Interviewer: The target is a DUF4926 domain-containing protein from Cyanobacteriota, or possibly one domain of it: MTLHEYDVVALTEEIHAIHKATSQPILLRPGQVGTILMSFEDRAYLVDFADAQGNTYAMETIPSEKLMELVYEPLPAYA

The starting design is a 70-residue minibinder: MSEEAEEALERLEEIAAQGGDPEAAQDFIDRALEYLIEQGEELTPEVLERIEERVKEFLAVRAARRRRRR

Backbone model:
Amino acid sequence: MTLHEYDVVALTEEIHAIHKATSQPILLRPGQVGTILMSFEDRAYLVDFADAQGNTYAMETIPSEKLMELVYEPLPAYA
Amino acid sequence: MSEEAEEALERLEEIAAQGGDPEAAQDFIDRALEYLIEQGEELTPEVLERIEERVKEFLAVRAARRRRRR
Repeated sequence: MTLHEYDVVALTEEIHAIHKATSQPILLRPGQVGTILMSFEDRAYLVDFADAQGNTYAMETIPSEKLMELVYEPLPAYA
Repeated sequence: MSEEAEEALERLEEIAAQGGDPEAAQDFIDRALEYLIEQGEELTPEVLERIEERVKEFLAVRAARRRRRR
């Protein structure tokens, strides 16, 4: 599906990153949740990974195929 | 790189230097530029201005979130 800026997304693959506060290598895993900040022609997205307090711990540009949109609202079955 | 692109880069540096959250702004800018360079894309004034627009909005959202957390 088409992803938009400020969509909430999850990783579908592993990504290696550096934790901003600790400067230590970390592994972002499938299921890691982030928010899209900028799109690059639907090919890739800059994603903000923030902790429960809203503090960014990683920010990475991720190819579109490694992201999935998170959906909370169900669709009606007759639709 | 054109004069317009150089001016856009200078504005990005100023945005990163503003108060609030300069580390987050620099991070945004660095990650976006790194991606473009890795793809071999030219840093045109158009793309740099888009980065400027997006980072300004990112900083505004962060500022609004900080107010709600007081």

Where do they meet?

Designer: Every structure and outcome here is computed, and nothing comes from measurement. The target's strands offer a largely hydrophobic patch of L37, M38, F40, L46 and M59, with E5, K20 and D48 supplying charges nearby. The binder covers it with its second helix, including F28, R31 and Y35, and its third, including R54, F58 and R62. Each mutant is compared with the template, meaning the best design so far.

Interviewer: Binder A32 rests on target F40, and binder R62 hydrogen-bonds to target T56. With A32H and R62Y, does predicted binding go down?

Designer: Yes, sharply, and no reliable pose emerges. Histidine may crowd F40, or tyrosine may be a poor stand-in for arginine, but I can't separate the two effects.

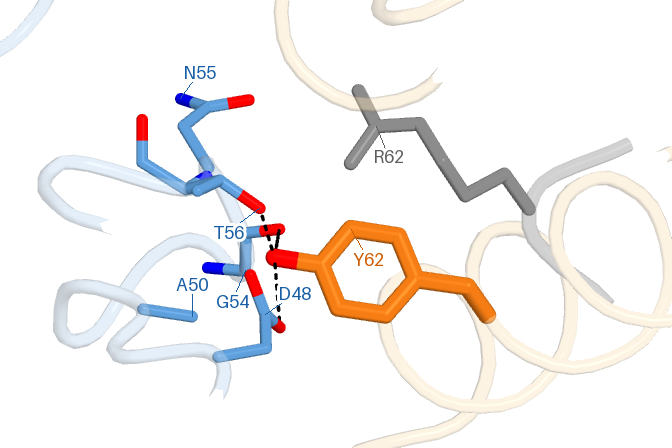
R62Y is shown with target D48, A50, G54, N55 and T56, with the old side chain gray, the new one orange and target residues blue. In every panel, a dashed line is a polar contact in that particular model; the discussion ignores those that don't recur across predictions.

Interviewer: Binder R54 lies against target E5 and M38, forming a salt bridge to E5 and a hydrogen bond to the target's L37 backbone. If I only pay for better binding, does R54K qualify?

Designer: It doesn't; predicted binding is about flat, so R54 stays. Lysine keeps the packing and salt bridge but loses the backbone bond, which suggests that bond matters little.

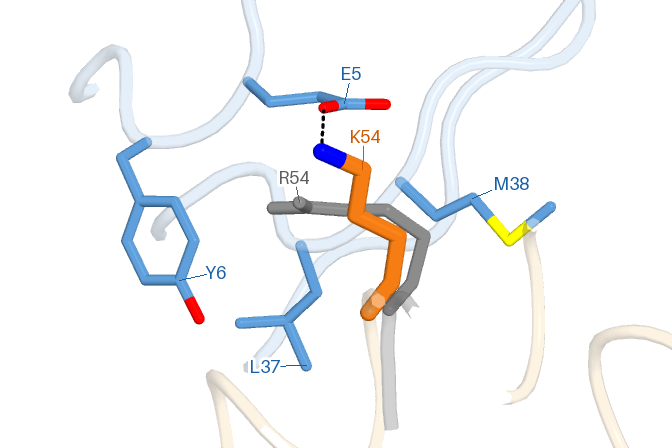
R54K is shown with target E5, Y6, L37 and M38.

Interviewer: Binder F28 nestles among target L37, M38, L46 and M59. Is F28I an improvement or a regression?

Designer: A predicted regression. Isoleucine reaches only L37 and M59, binder F58 loses touch with target M59, and several hydrogen bonds rearrange. The smaller, branched side chain probably fills the patch less well than the ring.

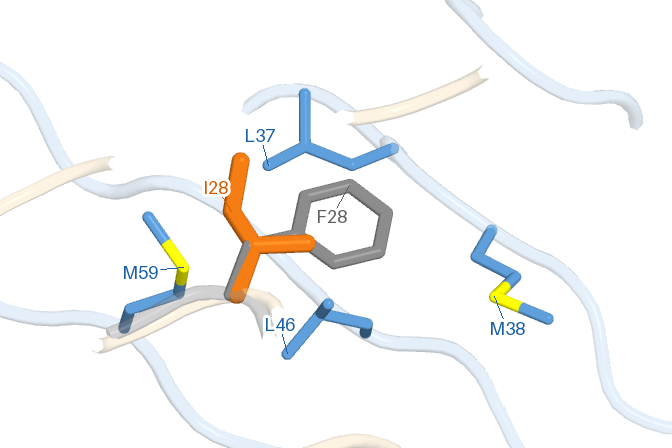
F28I is shown with target L37, M38, L46 and M59.

Interviewer: Binder Y35 touches target F40, A44 and T61. Binder F58 touches target L37 and M59, and its backbone hydrogen-bonds to target Y6. Should Y35V with F58I enhance or reduce affinity?

Designer: It is expected to reduce it greatly, leaving no dependable pose. Removing both rings probably strips away too much packing, though either substitution could dominate.

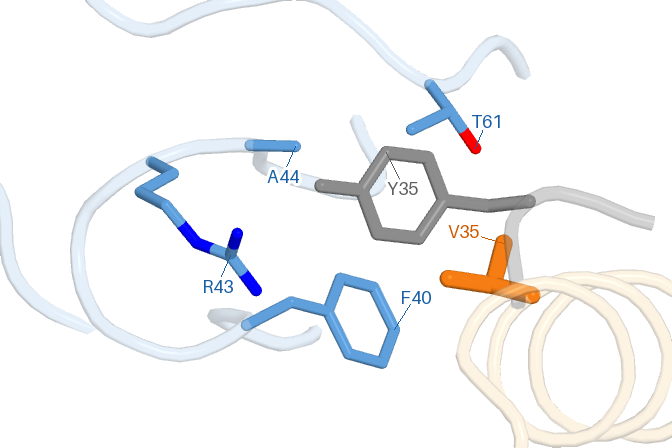
Y35V is shown with target F40, R43, A44 and T61.

Interviewer: Back to binder F28 on its hydrophobic patch. Does binding drop with F28R?

Designer: Yes, the predicted drop is steep, and the binder has no convincing placement. Burying a charge among the target's leucines and methionines is probably costly.

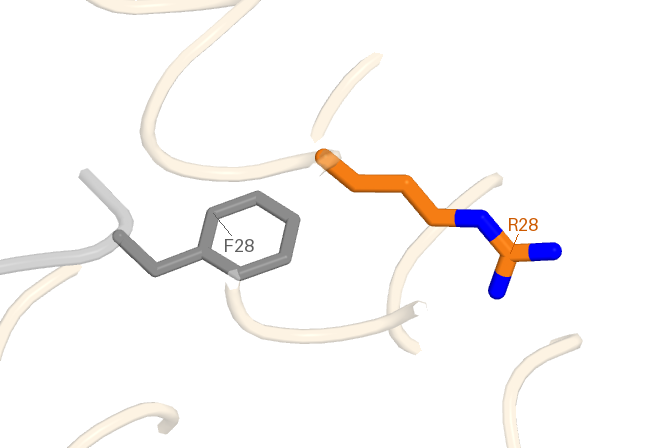
F28R is shown with the old binder laid onto the new pose and no target residue near enough to draw.

Interviewer: Binder A32 contacts target F40, while R69, in the binder's tail, touches target Q53 and bonds to its backbone. Does A32M with R69S earn a place in my budget?

Designer: No, predicted binding goes down. M32 meets target M38 instead, and S69 bonds to the target's A52 backbone. The pose shifts: binder D21 and A24 reach target T56, while binder Y35 leaves target A44 and T61. Methionine's bulk may displace the helix, but its effect isn't isolated.

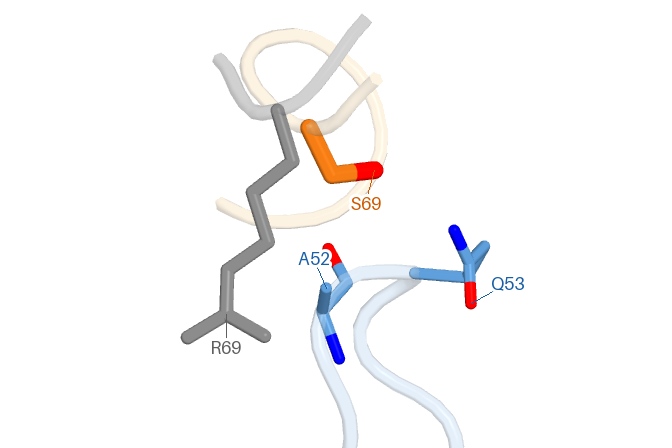
R69S is shown with target A52 and Q53, with the old binder laid onto the new pose.

Interviewer: F28Y with R54A changes both the ring on the hydrophobic patch and the arginine paired with target E5. Is that a step forward or back?

Designer: A long step back in the prediction, with no trustworthy pose. A buried hydroxyl, a lost salt bridge or both could be responsible.

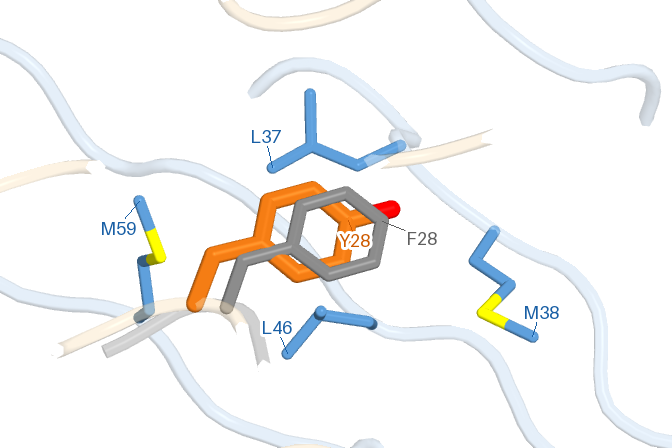
F28Y is shown with target L37, M38, L46 and M59.

Interviewer: Binder A24 only grazes target M59, and binder E57 leans on target Y6. Is A24D with E57R expected to raise or lower affinity?

Designer: To raise it, and both substitutions enter the template. D24 forms a salt bridge with target K20, and R57 forms one with target E5 while staying against Y6. Binder R62 also pairs with target D48, although binder R54 loses its backbone bond. Better charge matching around the patch is the likely reason, but neither substitution can take the credit alone.

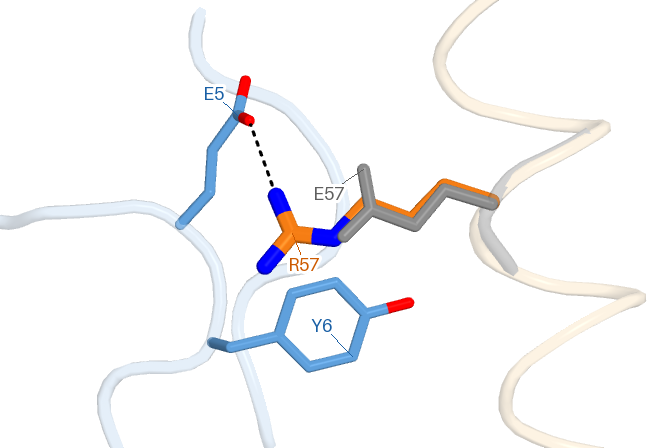
E57R is shown with target E5 and Y6.

Interviewer: Q18, in the binder's first helix, has no lasting target contact, while R54 still meets target E5 and M38. Does binding fall with Q18E and R54A?

Designer: Yes, predicted binding falls a long way, and the pose becomes uncertain. Losing R54's contacts seems the likelier cause, though this pair cannot establish that.

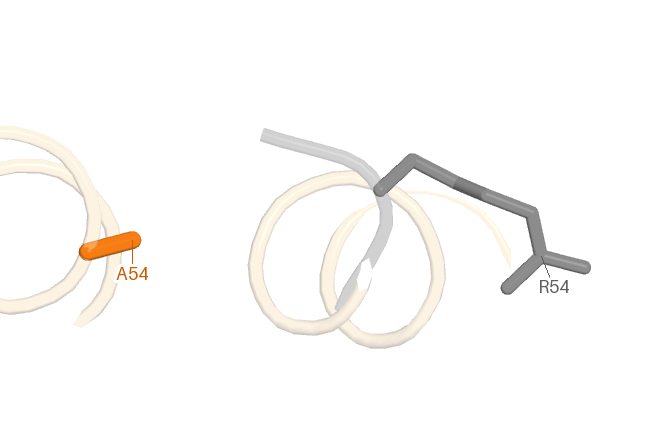
R54A is shown with the old binder overlaid on the new pose and no target residue within drawing range.

Interviewer: In this template, binder F28 still touches target L37, M38, L46 and M59. Is F28I worth paying for here?

Designer: No, computed binding is far weaker. Isoleucine misses M38, and binder F58 again loses target M59. Binder E41 also approaches the target's own E41, possibly adding repulsion. The added salt bridges apparently cannot make up for poorer central packing.

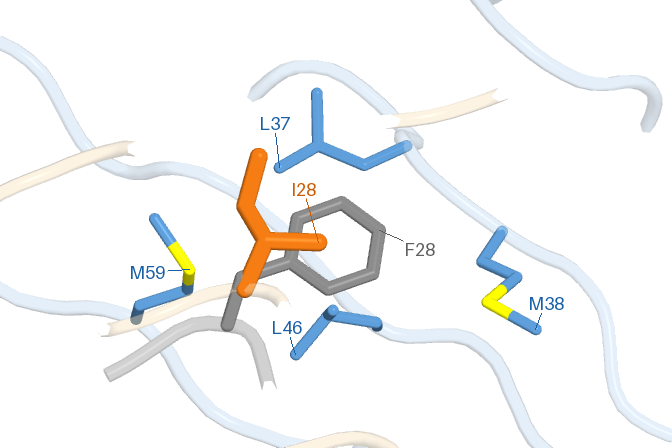
F28I is shown among target L37, M38, L46 and M59.

Interviewer: Binder R31 lies across target L46 and M59, with a backbone hydrogen bond to target T61. Is R31Q an improvement or a regression?

Designer: A predicted improvement, and it joins the template. Glutamine keeps that packing, adds target E60, and hydrogen-bonds to both the backbone and side chain of T61. Its shorter, neutral amide can donate and accept hydrogen bonds, which probably suits this strand. The gain comes even though binder R57 loses its salt bridge to target E5.

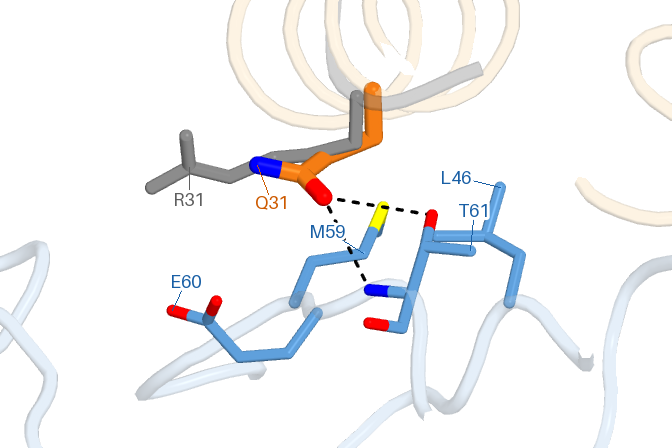
R31Q is shown with target L46, M59, E60 and T61.

Interviewer: R54A alone trims the side chain that touches target M38 and pairs with target E5. Should that strengthen or weaken binding?

Designer: It is expected to weaken it severely, and no credible pose remains. With nothing else changed, this points to the R54 side chain as an anchor.

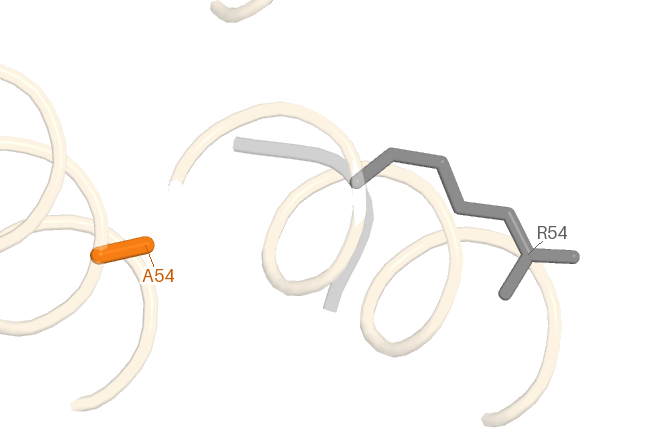
R54A is shown with the old binder superimposed on the new pose and no target residue close enough to include.

Interviewer: Binder F28 covers the hydrophobic patch, and binder Q31 bonds to target T61. Does binding decline with F28D and Q31M?

Designer: Yes, the modelled decline is large, with no reliable placement. Aspartate would put a charge against nonpolar side chains, and methionine cannot reproduce the amide's hydrogen bonds. Both may contribute.

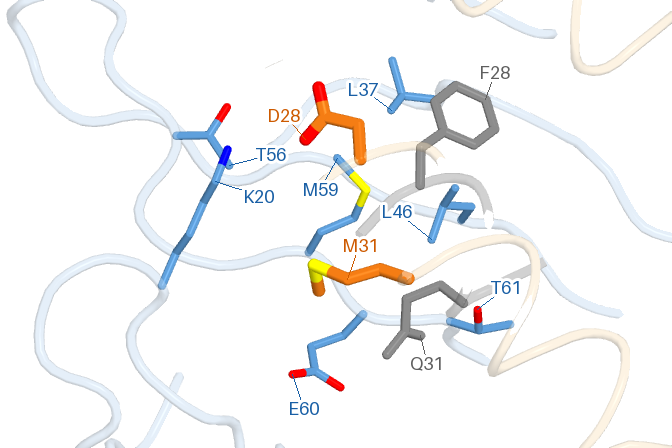
Q31M and F28D are shown with target K20, L37, L46, T56, M59, E60 and T61.

Interviewer: Binder D27 pairs with target K20, and binder R62 pairs with target D48 and bonds to target T56. Does D27W with R62N make the cut for better binding?

Designer: No, predicted binding is much worse. Tryptophan lies against target K20 and M59, asparagine only brushes T56, and binder Q31 loses its bond to the target's T61 side chain. The new packing probably cannot repay the lost salt bridges, though each substitution's share is unknown.

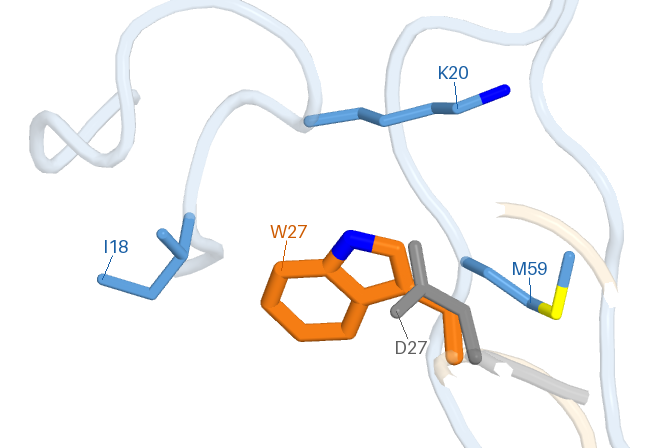
D27W is shown with target I18, K20 and M59.

Interviewer: R54I puts a hydrophobic side chain where arginine meets target E5 and M38. Is that a gain or a loss?

Designer: A large predicted loss, without a dependable pose. Isoleucine might suit M38, but it cannot pair with E5, which may be the problem.

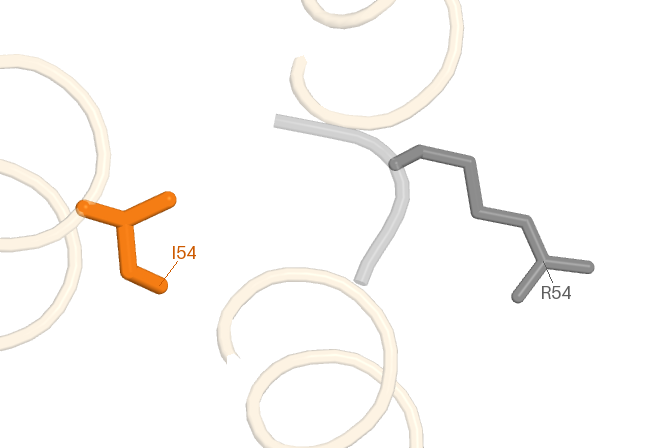
R54I is shown with the old binder laid over the new pose and no target residue near enough to appear.

Interviewer: And is R54L, replacing that same arginine at target E5 and M38, expected to enhance or reduce affinity?

Designer: To reduce it greatly. Leucine still touches both residues, but its salt bridge is gone, and a new one from binder R50 to target E5 doesn't rescue the mutant. Since lysine holds level while alanine, isoleucine and leucine do not, positive charge at binder position 54 appears to be what counts.

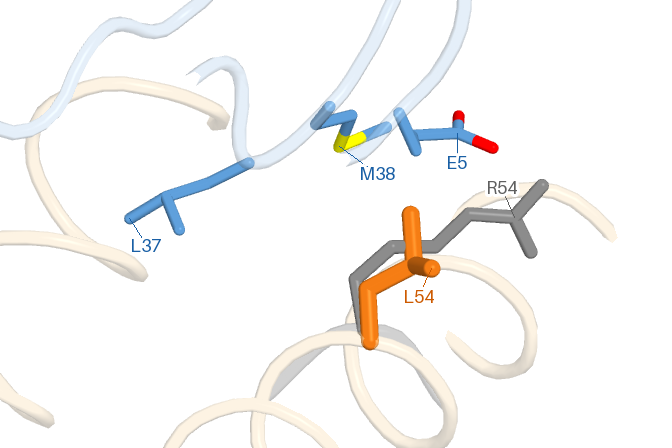
R54L is shown with target E5, L37 and M38.

Interviewer: Which design is best overall?

Designer: The one carrying A24D, R31Q and E57R, which is predicted to bind far better than the start and has a confidently modelled interface: MSEEAEEALERLEEIAAQGGDPEDAQDFIDQALEYLIEQGEELTPEVLERIEERVKRFLAVRAARRRRRR

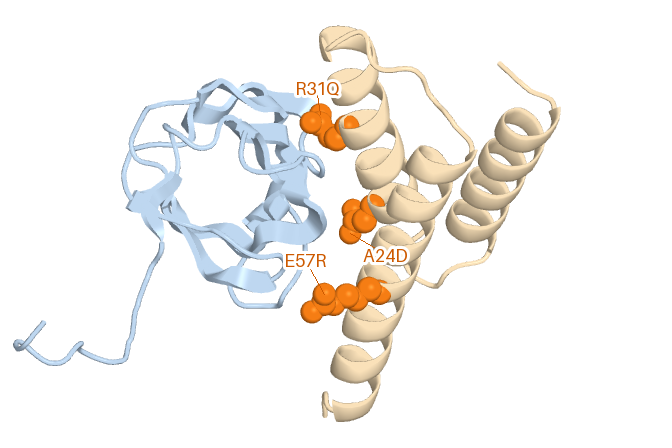
The whole final complex is shown with the target pale blue, the binder pale orange, and the side chains changed by A24D, R31Q and E57R as orange spheres.

Interviewer: What does this target want from a binder?

Designer: The predictions favor a hydrophobic center with matched charges around it. They favor phenylalanine at binder position 28, against target L37, M38, L46 and M59, and arginine or lysine at 54, facing target E5. Glutamine at 31 supplies hydrogen bonds to target T61.

With less certainty, because the evidence comes from paired substitutions, they favor the binder's aromatic Y35 and F58, a small residue at 32 beside target F40, acids at 24 and 27 facing target K20, and arginines at 57 and 62, by target Y6 and D48 respectively. They argue against shrinking or charging binder F28, removing the positive charge at 54, and trading the surrounding salt bridges for hydrophobic bulk.